# Fitting a nanobody around a phenylalanine on CcdB

A phenylalanine sits on a loop of the toxin CcdB, offering a broad, nonpolar ring to any binder that can surround it. Our starting nanobody reaches that ring with each of its binding loops, CDR1, CDR2 and CDR3. Nothing here has been tested at the bench: the structures and all effects on binding are computed predictions.

Target sequence: MARFDVYRLAGRGEARFVLDVQADLLDALGTRVVVPLLPQGTAPKPAKRLNPVFMVDDCPFVMITQFMAAVPDRDLKKIIASLSLCQDEITQALDLLLTGF

Starting nanobody: EVQLVESGGGLVQAGGSLRLFCAASGFTGRLLYTSWLRQAPGKRREWVALIYGSGSLQYADSVKDRFTISRDNAKNTVSLQMNSLKPEDTAIYFCARFEAVYSGGSVTWHLYWGQGTQVTVSS

Predicted complex (target, then binder):
């Protein structure tokens, strides 16, 4: 369980992937802050910098940064991918949402 | 039990208008957005219009200025007014609802679909 890991959550439909955006230093809180990833064809039109698009399982997914939430650690079991190589774009989206910069 | 039911489809001449309705029932989650998508024969499903829980709107470029999405919170319905219809607008139109369900200090995200309503635009 690490920052930038992509998990498949339990649930119905296409919106079951989430991106872990919580710092690894904060791994003892019992929860992780995550952001839903939606397939580009079904997601809202991505806003520049706020909603970057990443390839997961060879398909484009939109990071819906404004829909972030906390989930219990126990819900984050199956790692699908890591987006650690995209950390700059992810951090920029989070900074835009939270600070305006 | 949650349900999304589309209605208002039918056959219309090019240049005509139709109004589609999406009735939602049984949902207990926080509404994030409702959208209309369409799928023409032999083509991939494409996004058409969207209304966020906040009321903010988005449209695909191909329908901008011709289609209008709106919401009636009292009736728990979202509608799509389609004006100046073209044969290219012929498709099955689907309503989709995206929501967050908060329970026990956790959240799940759910994307629900209706069964679709056929719109046919003749020349």
């Amino acid at each position: 369980m690490a920052r930038f890991d992509v998990y498949r959550l339990a649930g119905r439909g296409e919106a079951r992937f989430v991106l872990d955006v919580q710092a690894d230093l904060l791994d003892a809180l019992g929860t992780r802050v995550v952001v839903p990833l939606l397939p580009q064809g079904t997601a809202p039109k991505p806003a520049k910098r706020l909603n970057p698009v990443f390839m997961v399982d060879d398909c484009p997914f939109v990071m819906i940064t404004q829909f972030m939430a906390a989930v219990p650690d126990r819900d984050l079991k199956k790692i699908i991918a890591s987006l650690s190589l995209c950390q700059d774009e992810i951090t920029q989206a989070l900074d835009l949402l939270l600070t305006g910069f | 039990e949650v349900q999304l039911v589309e209605s208002g489809g039918g056959l219309v001449q090019a240049g005509g208008s139709l109004r589609l309705f999406c009735a939602a029932s049984g949902f207990t989650g926080r509404l994030l957005y409702t959208s209309w998508l369409r799928q023409a024969p032999g083509k991939r499903r494409e996004w058409v219009a969207l209304i966020y829980g906040s009321g903010s709107l988005q449209y695909a470029d191909s329908v901008k200025d011709r289609f209008t999405i709106s919401r009636d919170n009292a009736k728990n319905t979202v509608s799509l007014q389609m004006n100046s219809l073209k044969p290219e607008d012929t498709a099955i139109y689907f309503c989709a609802r995206f929501e967050a369900v908060y329970s026990g200090g956790s959240v799940t995200w759910h994307l629900y679909w209706g069964q679709g309503t056929q719109v046919t635009v003749s020349s």

Residues are numbered sequentially along each chain, not by an antibody scheme. The phenylalanine is CcdB's Phe67, and the nanobody meets it with Leu32, Tyr33, Tyr52 and Phe98. Every step makes one or more replacements in the working design, the best nanobody so far.

## Around Phe67 and along CDR3

Step 1 combines Y33W, F98L and W109L, and ranks far worse. In the working design, Tyr33 of CDR1 and Phe98 of CDR3 share the target's Leu38 and Phe67, while CDR3's Trp109 covers a nonpolar patch of target residues: Leu9, Val18, Val34, Pro36 and Ala69. The variant has no reliable placement on CcdB. Leucines may leave gaps where rings were, but the blame cannot be divided.

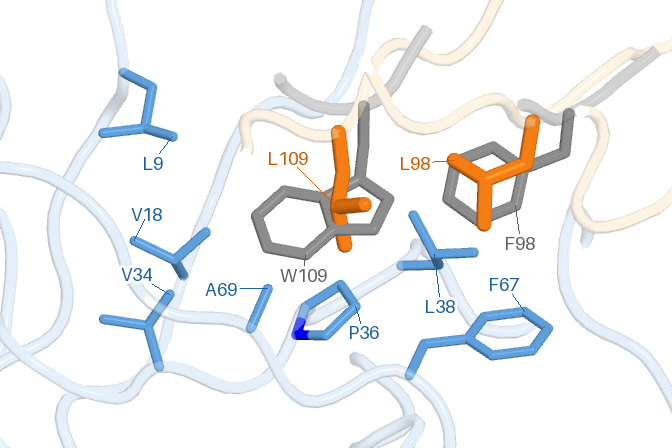
W109L and F98L near target residues including Val34, Leu38 and Phe67, with old side chains gray, new ones orange and the target's residues blue. In every panel, a dashed line is a polar contact in that particular model; some don't hold up in repeat predictions, and the text doesn't count them.

F98I alone, in step 2, is predicted to diminish binding. The nanobody's Phe98 lies against the target's Ala15, Leu38 and Phe67, whereas the isoleucine version cannot be positioned with confidence. Isoleucine is also hydrophobic, so the ring's reach and flat shape probably matter.

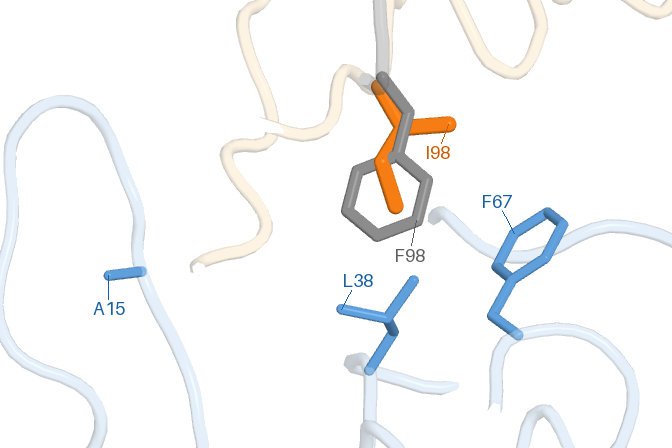
F98I beside the target's Ala15, Leu38 and Phe67.

Step 3 puts Y52R into CDR2 and ranks worse. The tyrosine rests on the target's Pro44 and Phe67; with arginine, the binding geometry becomes uncertain. A flexible, charged side chain is plausibly a poor partner for those nonpolar rings.

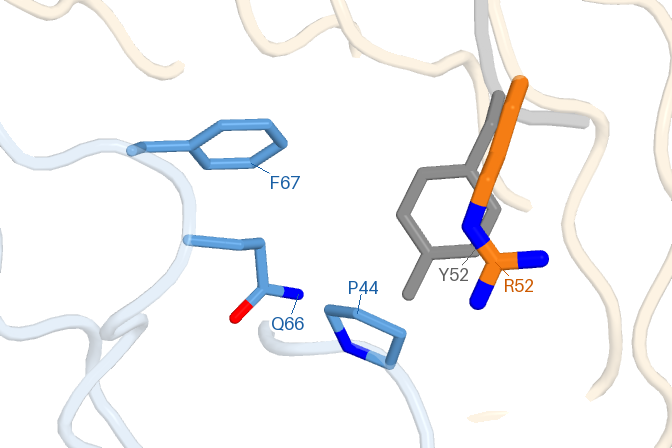
Y52R with the target's Pro44, Gln66 and Phe67.

With T108D in step 4, the ranking hardly moves. This CDR3 threonine only grazes the target's Ala10, and aspartate likewise grazes the neighbouring Leu9. So peripheral a position can probably keep a new charge in water.

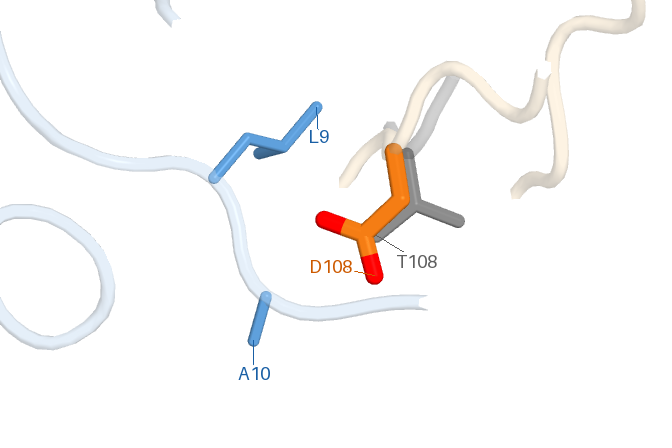
T108D near the target's Leu9 and Ala10.

Step 5, V107P, is predicted to diminish binding. Valine and proline both sit against the target's Ala69, so the contacts do not explain the loss. Proline restricts the backbone and removes its amide hydrogen, either of which might disturb this stretch of CDR3.

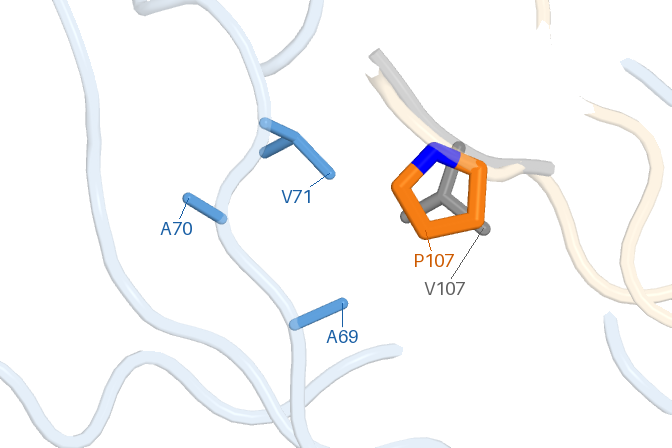
V107P alongside the target's Ala69, Ala70 and Val71.

## The target's Pro44 loop and Pro72 edge

Y33Q, L50Y and S106L together rank far worse in step 6. The nanobody's Tyr33 and Leu50 normally touch the target's Pro44, while Ser106 in CDR3 meets the target's Pro72 and hydrogen-bonds to its Asp75. No dependable complex emerges for the variant. A lost ring, added bulk and a lost hydroxyl are all possible causes.

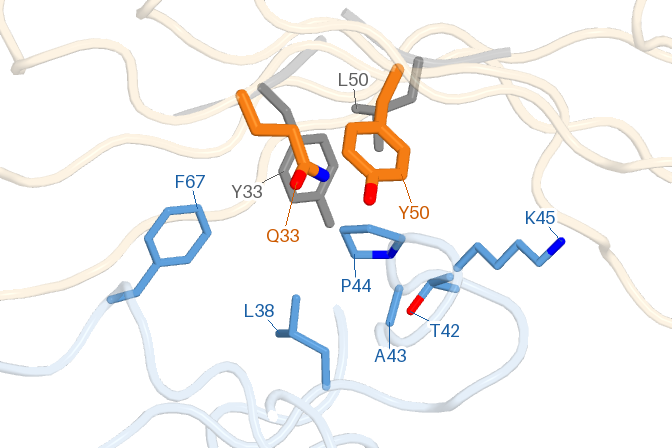
Y33Q and L50Y among target residues including Leu38, Pro44 and Phe67.

Step 7 pairs Y33W with L50F and leaves predicted binding about the same. Tryptophan keeps tyrosine's contacts with the target's Leu38, Pro44 and Phe67, and the new CDR2 phenylalanine reaches the target's Ala43 as well as Pro44. Neither is kept, but the tolerance for tryptophan suggests that the leucines were the greater problem in step 1.

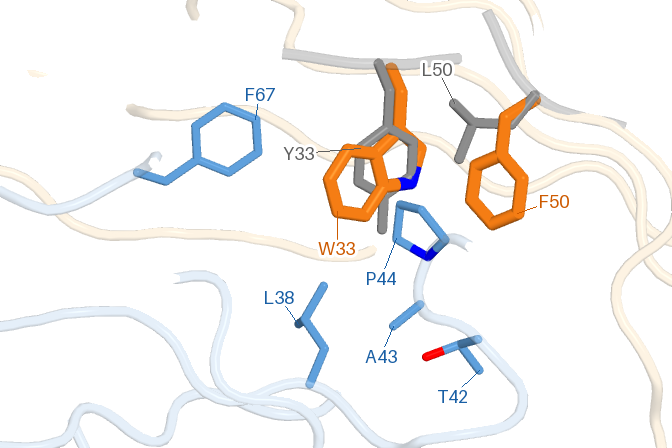
Y33W and L50F with the target's Leu38, Ala43, Pro44 and Phe67.

In step 8, Y33H and S106N are predicted to diminish binding sharply. Histidine offers a smaller, more polar ring to the target's Leu38, Pro44 and Phe67, and asparagine may not reproduce serine's hydrogen bond to the target's Asp75. The variant's placement is uncertain, and this pair alone cannot separate the effects.

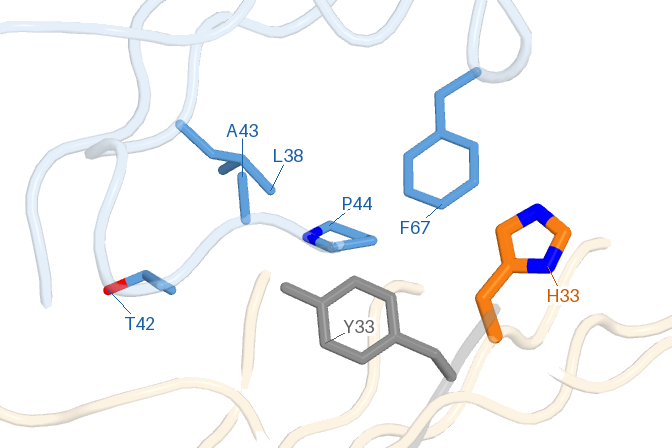
Y33H facing the target's Leu38, Pro44 and Phe67.

Q58E makes little difference in step 9. The CDR2 glutamine lies along the target's Lys45 and hydrogen-bonds to its backbone; glutamate only brushes that lysine and the adjacent Pro44. Opposite charges do not guarantee a salt bridge, and none appears between this pair.

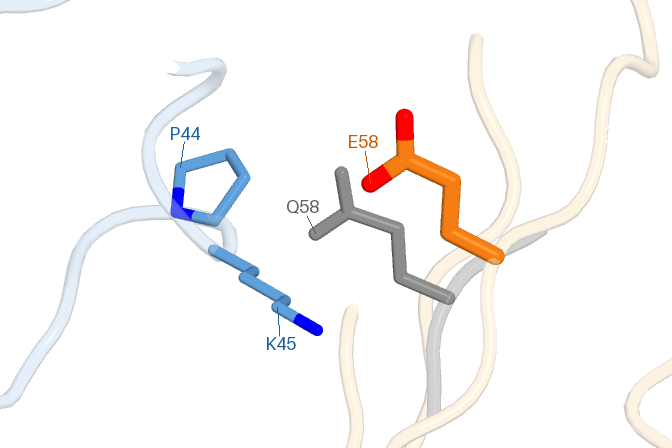
Q58E next to the target's Pro44 and Lys45.

## CDR3 and the target's Arg12 loop

Step 10 brings G105Y, S106V and H110Q, and the design ranks worse. Tyrosine finds no lasting contact where glycine skimmed the target's Pro72. Valine touches the target's Val71 and Pro72 but gives up serine's hydrogen bond to Asp75. Glutamine bonds to the backbone of the target's Arg12, which histidine only brushed, and the nanobody's Val107 gains a backbone hydrogen bond with the target's Ala70. Losing the serine's bond may outweigh these gains, though no variant isolates it.

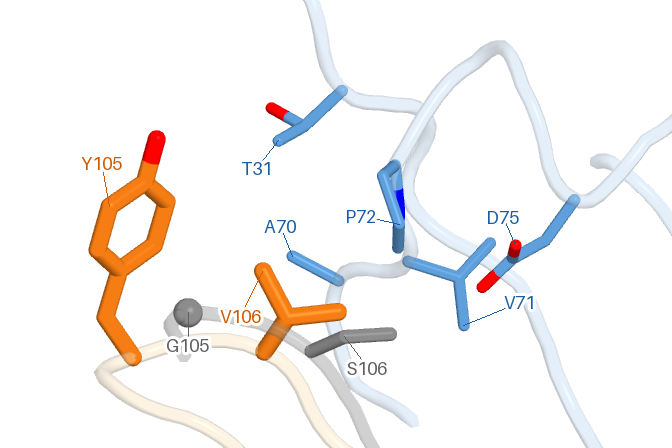
S106V and G105Y near the target's Val71, Pro72 and Asp75.

V107F, in step 11, ranks about level with the working design. Phenylalanine meets the target's Ala69 just as valine does, and its extra bulk finds no new partner.

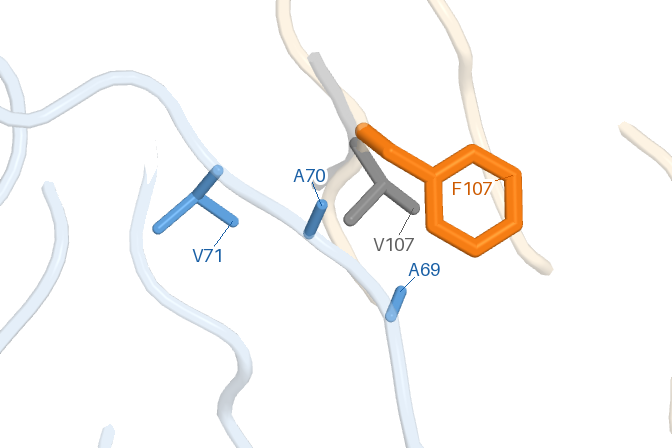
V107F beside the target's Ala69, Ala70 and Val71.

Step 12, L111M, is predicted to boost binding. The CDR3 leucine only skims the target's Arg12 to Ala15 stretch and Thr42. With methionine, the main chain hydrogen-bonds to the backbone of the target's Arg12, and the nanobody's Thr108 settles against the target's Ala10. The unbranched side chain may let the loop sit closer. L111M becomes the first replacement in the working design.

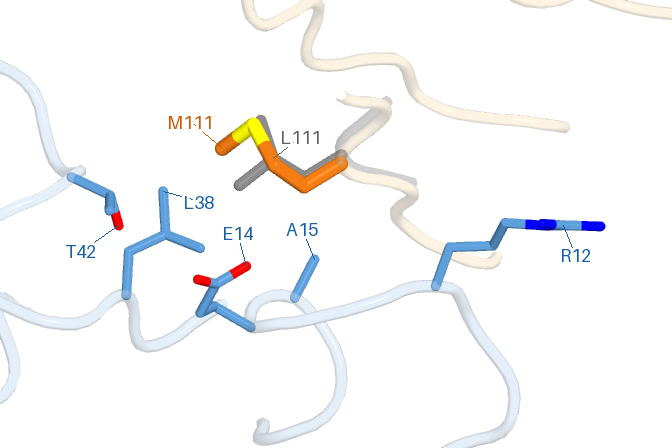
L111M with the target's Arg12, Glu14, Ala15, Leu38 and Thr42.

## CDR1 and CDR3 across the site

Y33P, S106R and W109P rank far worse in step 13. In the working design, Tyr33 now adds a hydrogen bond to the backbone of the target's Thr42, Ser106 still bonds to the target's Asp75, and Trp109 covers the target's Val18, Val34, Pro36 and Ala69. The variant yields no trustworthy arrangement. Prolines remove aromatic surface and constrain the backbone, while arginine is much longer than serine; any of these could contribute.

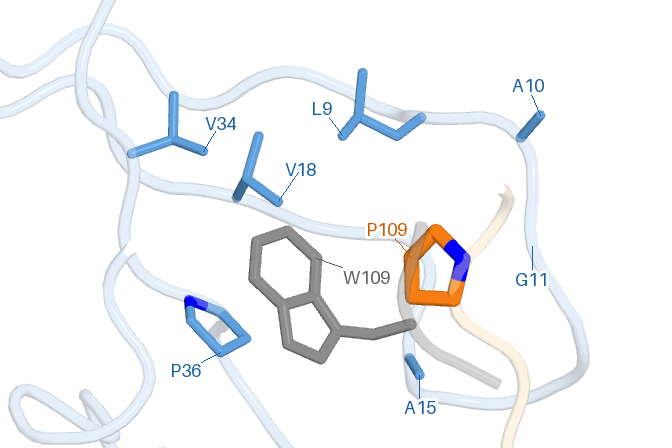
W109P, laid onto the earlier design's pose, near target residues including Val18, Val34 and Pro36.

Step 14 takes Y33H by itself, and it is predicted to diminish binding greatly. Tyrosine spans the target's Leu38, Pro44 and Phe67 and bonds to its Thr42, while the histidine variant cannot be reliably placed. Aromaticity alone seems insufficient when the ring is small and polar. This replacement could also account for much of the loss in step 8.

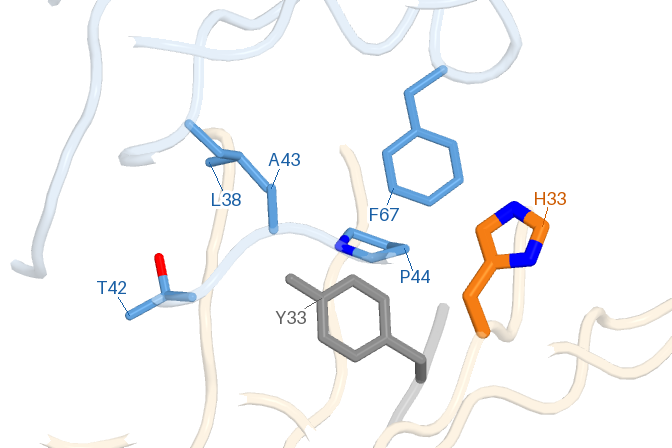
Y33H among the target's Leu38, Thr42, Pro44 and Phe67.

After G104S in step 15, the ranking is essentially unchanged. The CDR3 glycine's backbone hydrogen bond to the target's Arg74 gives way to a glancing contact, and the nanobody's Tyr52 loses touch with the target's Pro44. The contacts do not explain why these losses cost so little. Glycine stays.

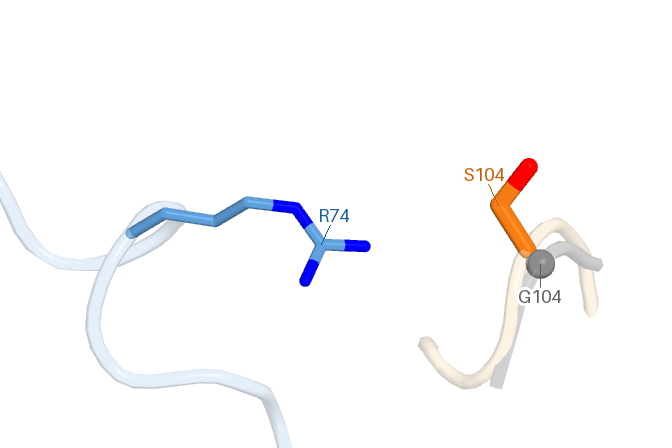
G104S beside the target's Arg74.

M111Y ranks worse in step 16. Tyrosine leans on the target's Arg16 and Thr42 and hydrogen-bonds to the latter's backbone, but methionine's main-chain bond to the target's Arg12 disappears. The nanobody's Phe98 and Thr108 also part from the target's Ala15 and Ala10, respectively. The bulky ring may gain its own contacts by displacing the rest of CDR3.

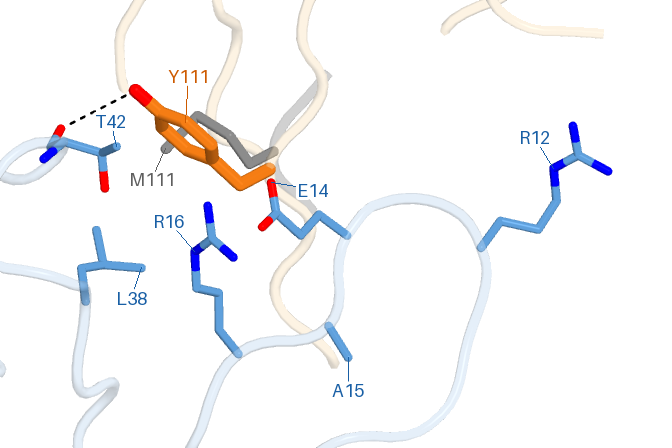
M111Y with target residues including Arg12, Arg16 and Thr42.

## The target's Leu38, Pro44 and Lys45

Step 17 joins Y33F with T108S and is predicted to boost binding. Phenylalanine keeps the contacts with the target's Leu38, Pro44 and Phe67 while dropping the hydrogen bond to its Thr42, which thus appears dispensable. Serine only brushes the target's Leu9 and Ala10, where threonine sat against Ala10. Elsewhere, the backbone of the nanobody's Tyr59 bonds to the target's Lys45, and its Met111 reaches the target's Leu38. A subtle reseating may explain the gain, though neither replacement can claim it alone. Both carry forward.

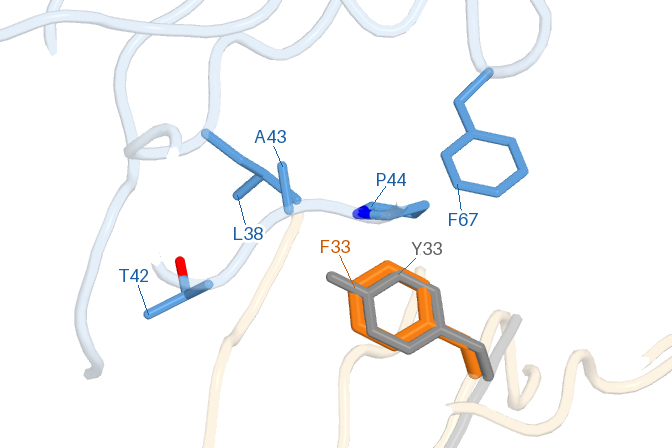
Y33F facing the target's Leu38, Thr42, Pro44 and Phe67.

With F33N, step 18 ranks far worse. A short, polar amide replaces the ring that touches the target's Leu38, Pro44 and Phe67, and the predicted complex becomes unreliable. As with histidine, the likely problem is too little nonpolar surface.

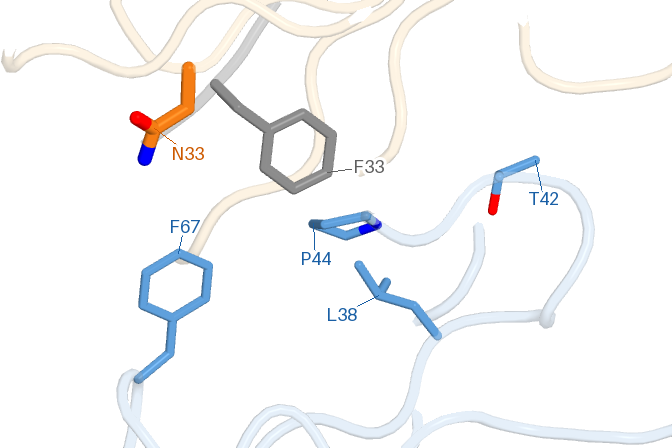
F33N, laid onto the earlier design's pose, with the target's Leu38, Thr42, Pro44 and Phe67.

Step 19 combines L50V, Q58D and F98Y, and ranks better. Valine retains leucine's contact with the target's Pro44, and tyrosine retains phenylalanine's with the target's Leu38 and Phe67. Aspartate trades glutamine's hydrogen bond to the backbone of the target's Lys45 for a salt bridge with its side chain, which glutamate did not form in step 9. The nanobody's framework Trp47 also gains contact with the target's Ala43 and Pro44, perhaps because valine leaves it room. The credit belongs to the set, and all three are kept.

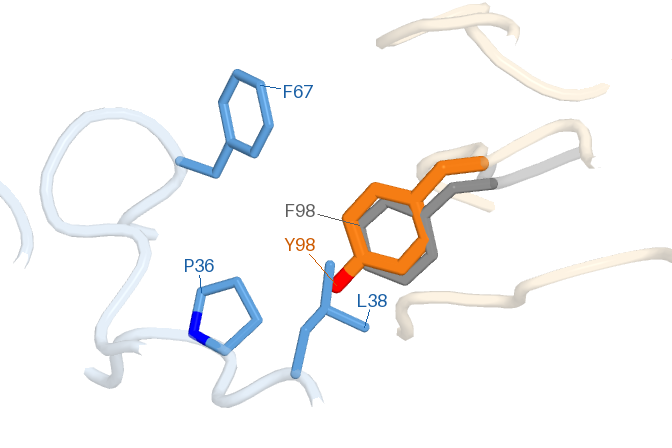
F98Y beside the target's Pro36, Leu38 and Phe67.

## The whole interface

The best design comes from step 19. It carries Y33F, L50V, Q58D, F98Y, T108S and L111M, ranks far better than the start, and has a confidently predicted interface.

Final nanobody: EVQLVESGGGLVQAGGSLRLFCAASGFTGRLLFTSWLRQAPGKRREWVAVIYGSGSLDYADSVKDRFTISRDNAKNTVSLQMNSLKPEDTAIYFCARYEAVYSGGSVSWHMYWGQGTQVTVSS

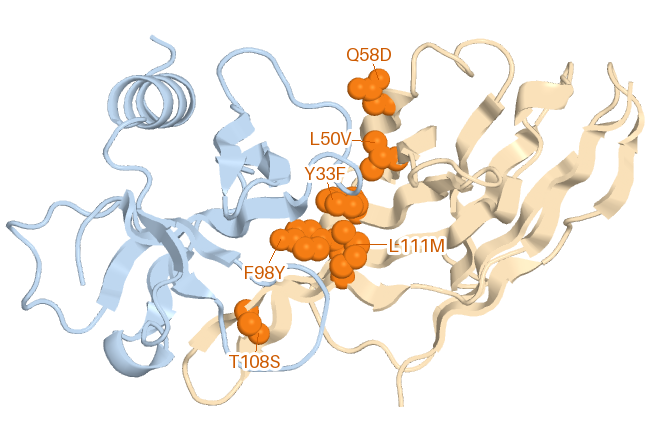
The final complex, with CcdB pale blue, the nanobody pale orange and side chains that differ from the start as orange spheres.

The predictions favor a binder that covers CcdB's Leu38, Pro44 and Phe67 with large, mostly nonpolar rings, here the nanobody's Phe33, Tyr52 and Tyr98. They also support keeping its Trp109 over the target's Val18, Val34 and Pro36, although that residue is only ever replaced alongside others.

Around this core, the favored nanobody offers Asp58 and Asp61 to the target's Lys45, and the small hydroxyl of Ser106 to the target's Asp75. At binder position 111, flexible methionine ranks above both leucine and tyrosine. A compact valine suffices at position 50, while position 108 accepts several small polar side chains.

The predictions argue against small or strongly polar residues at binder position 33, arginine at 52, isoleucine at 98 and proline at 107. They also caution against adding bulk simply to make contacts, since a side chain that touches more of CcdB can leave its neighbours touching less.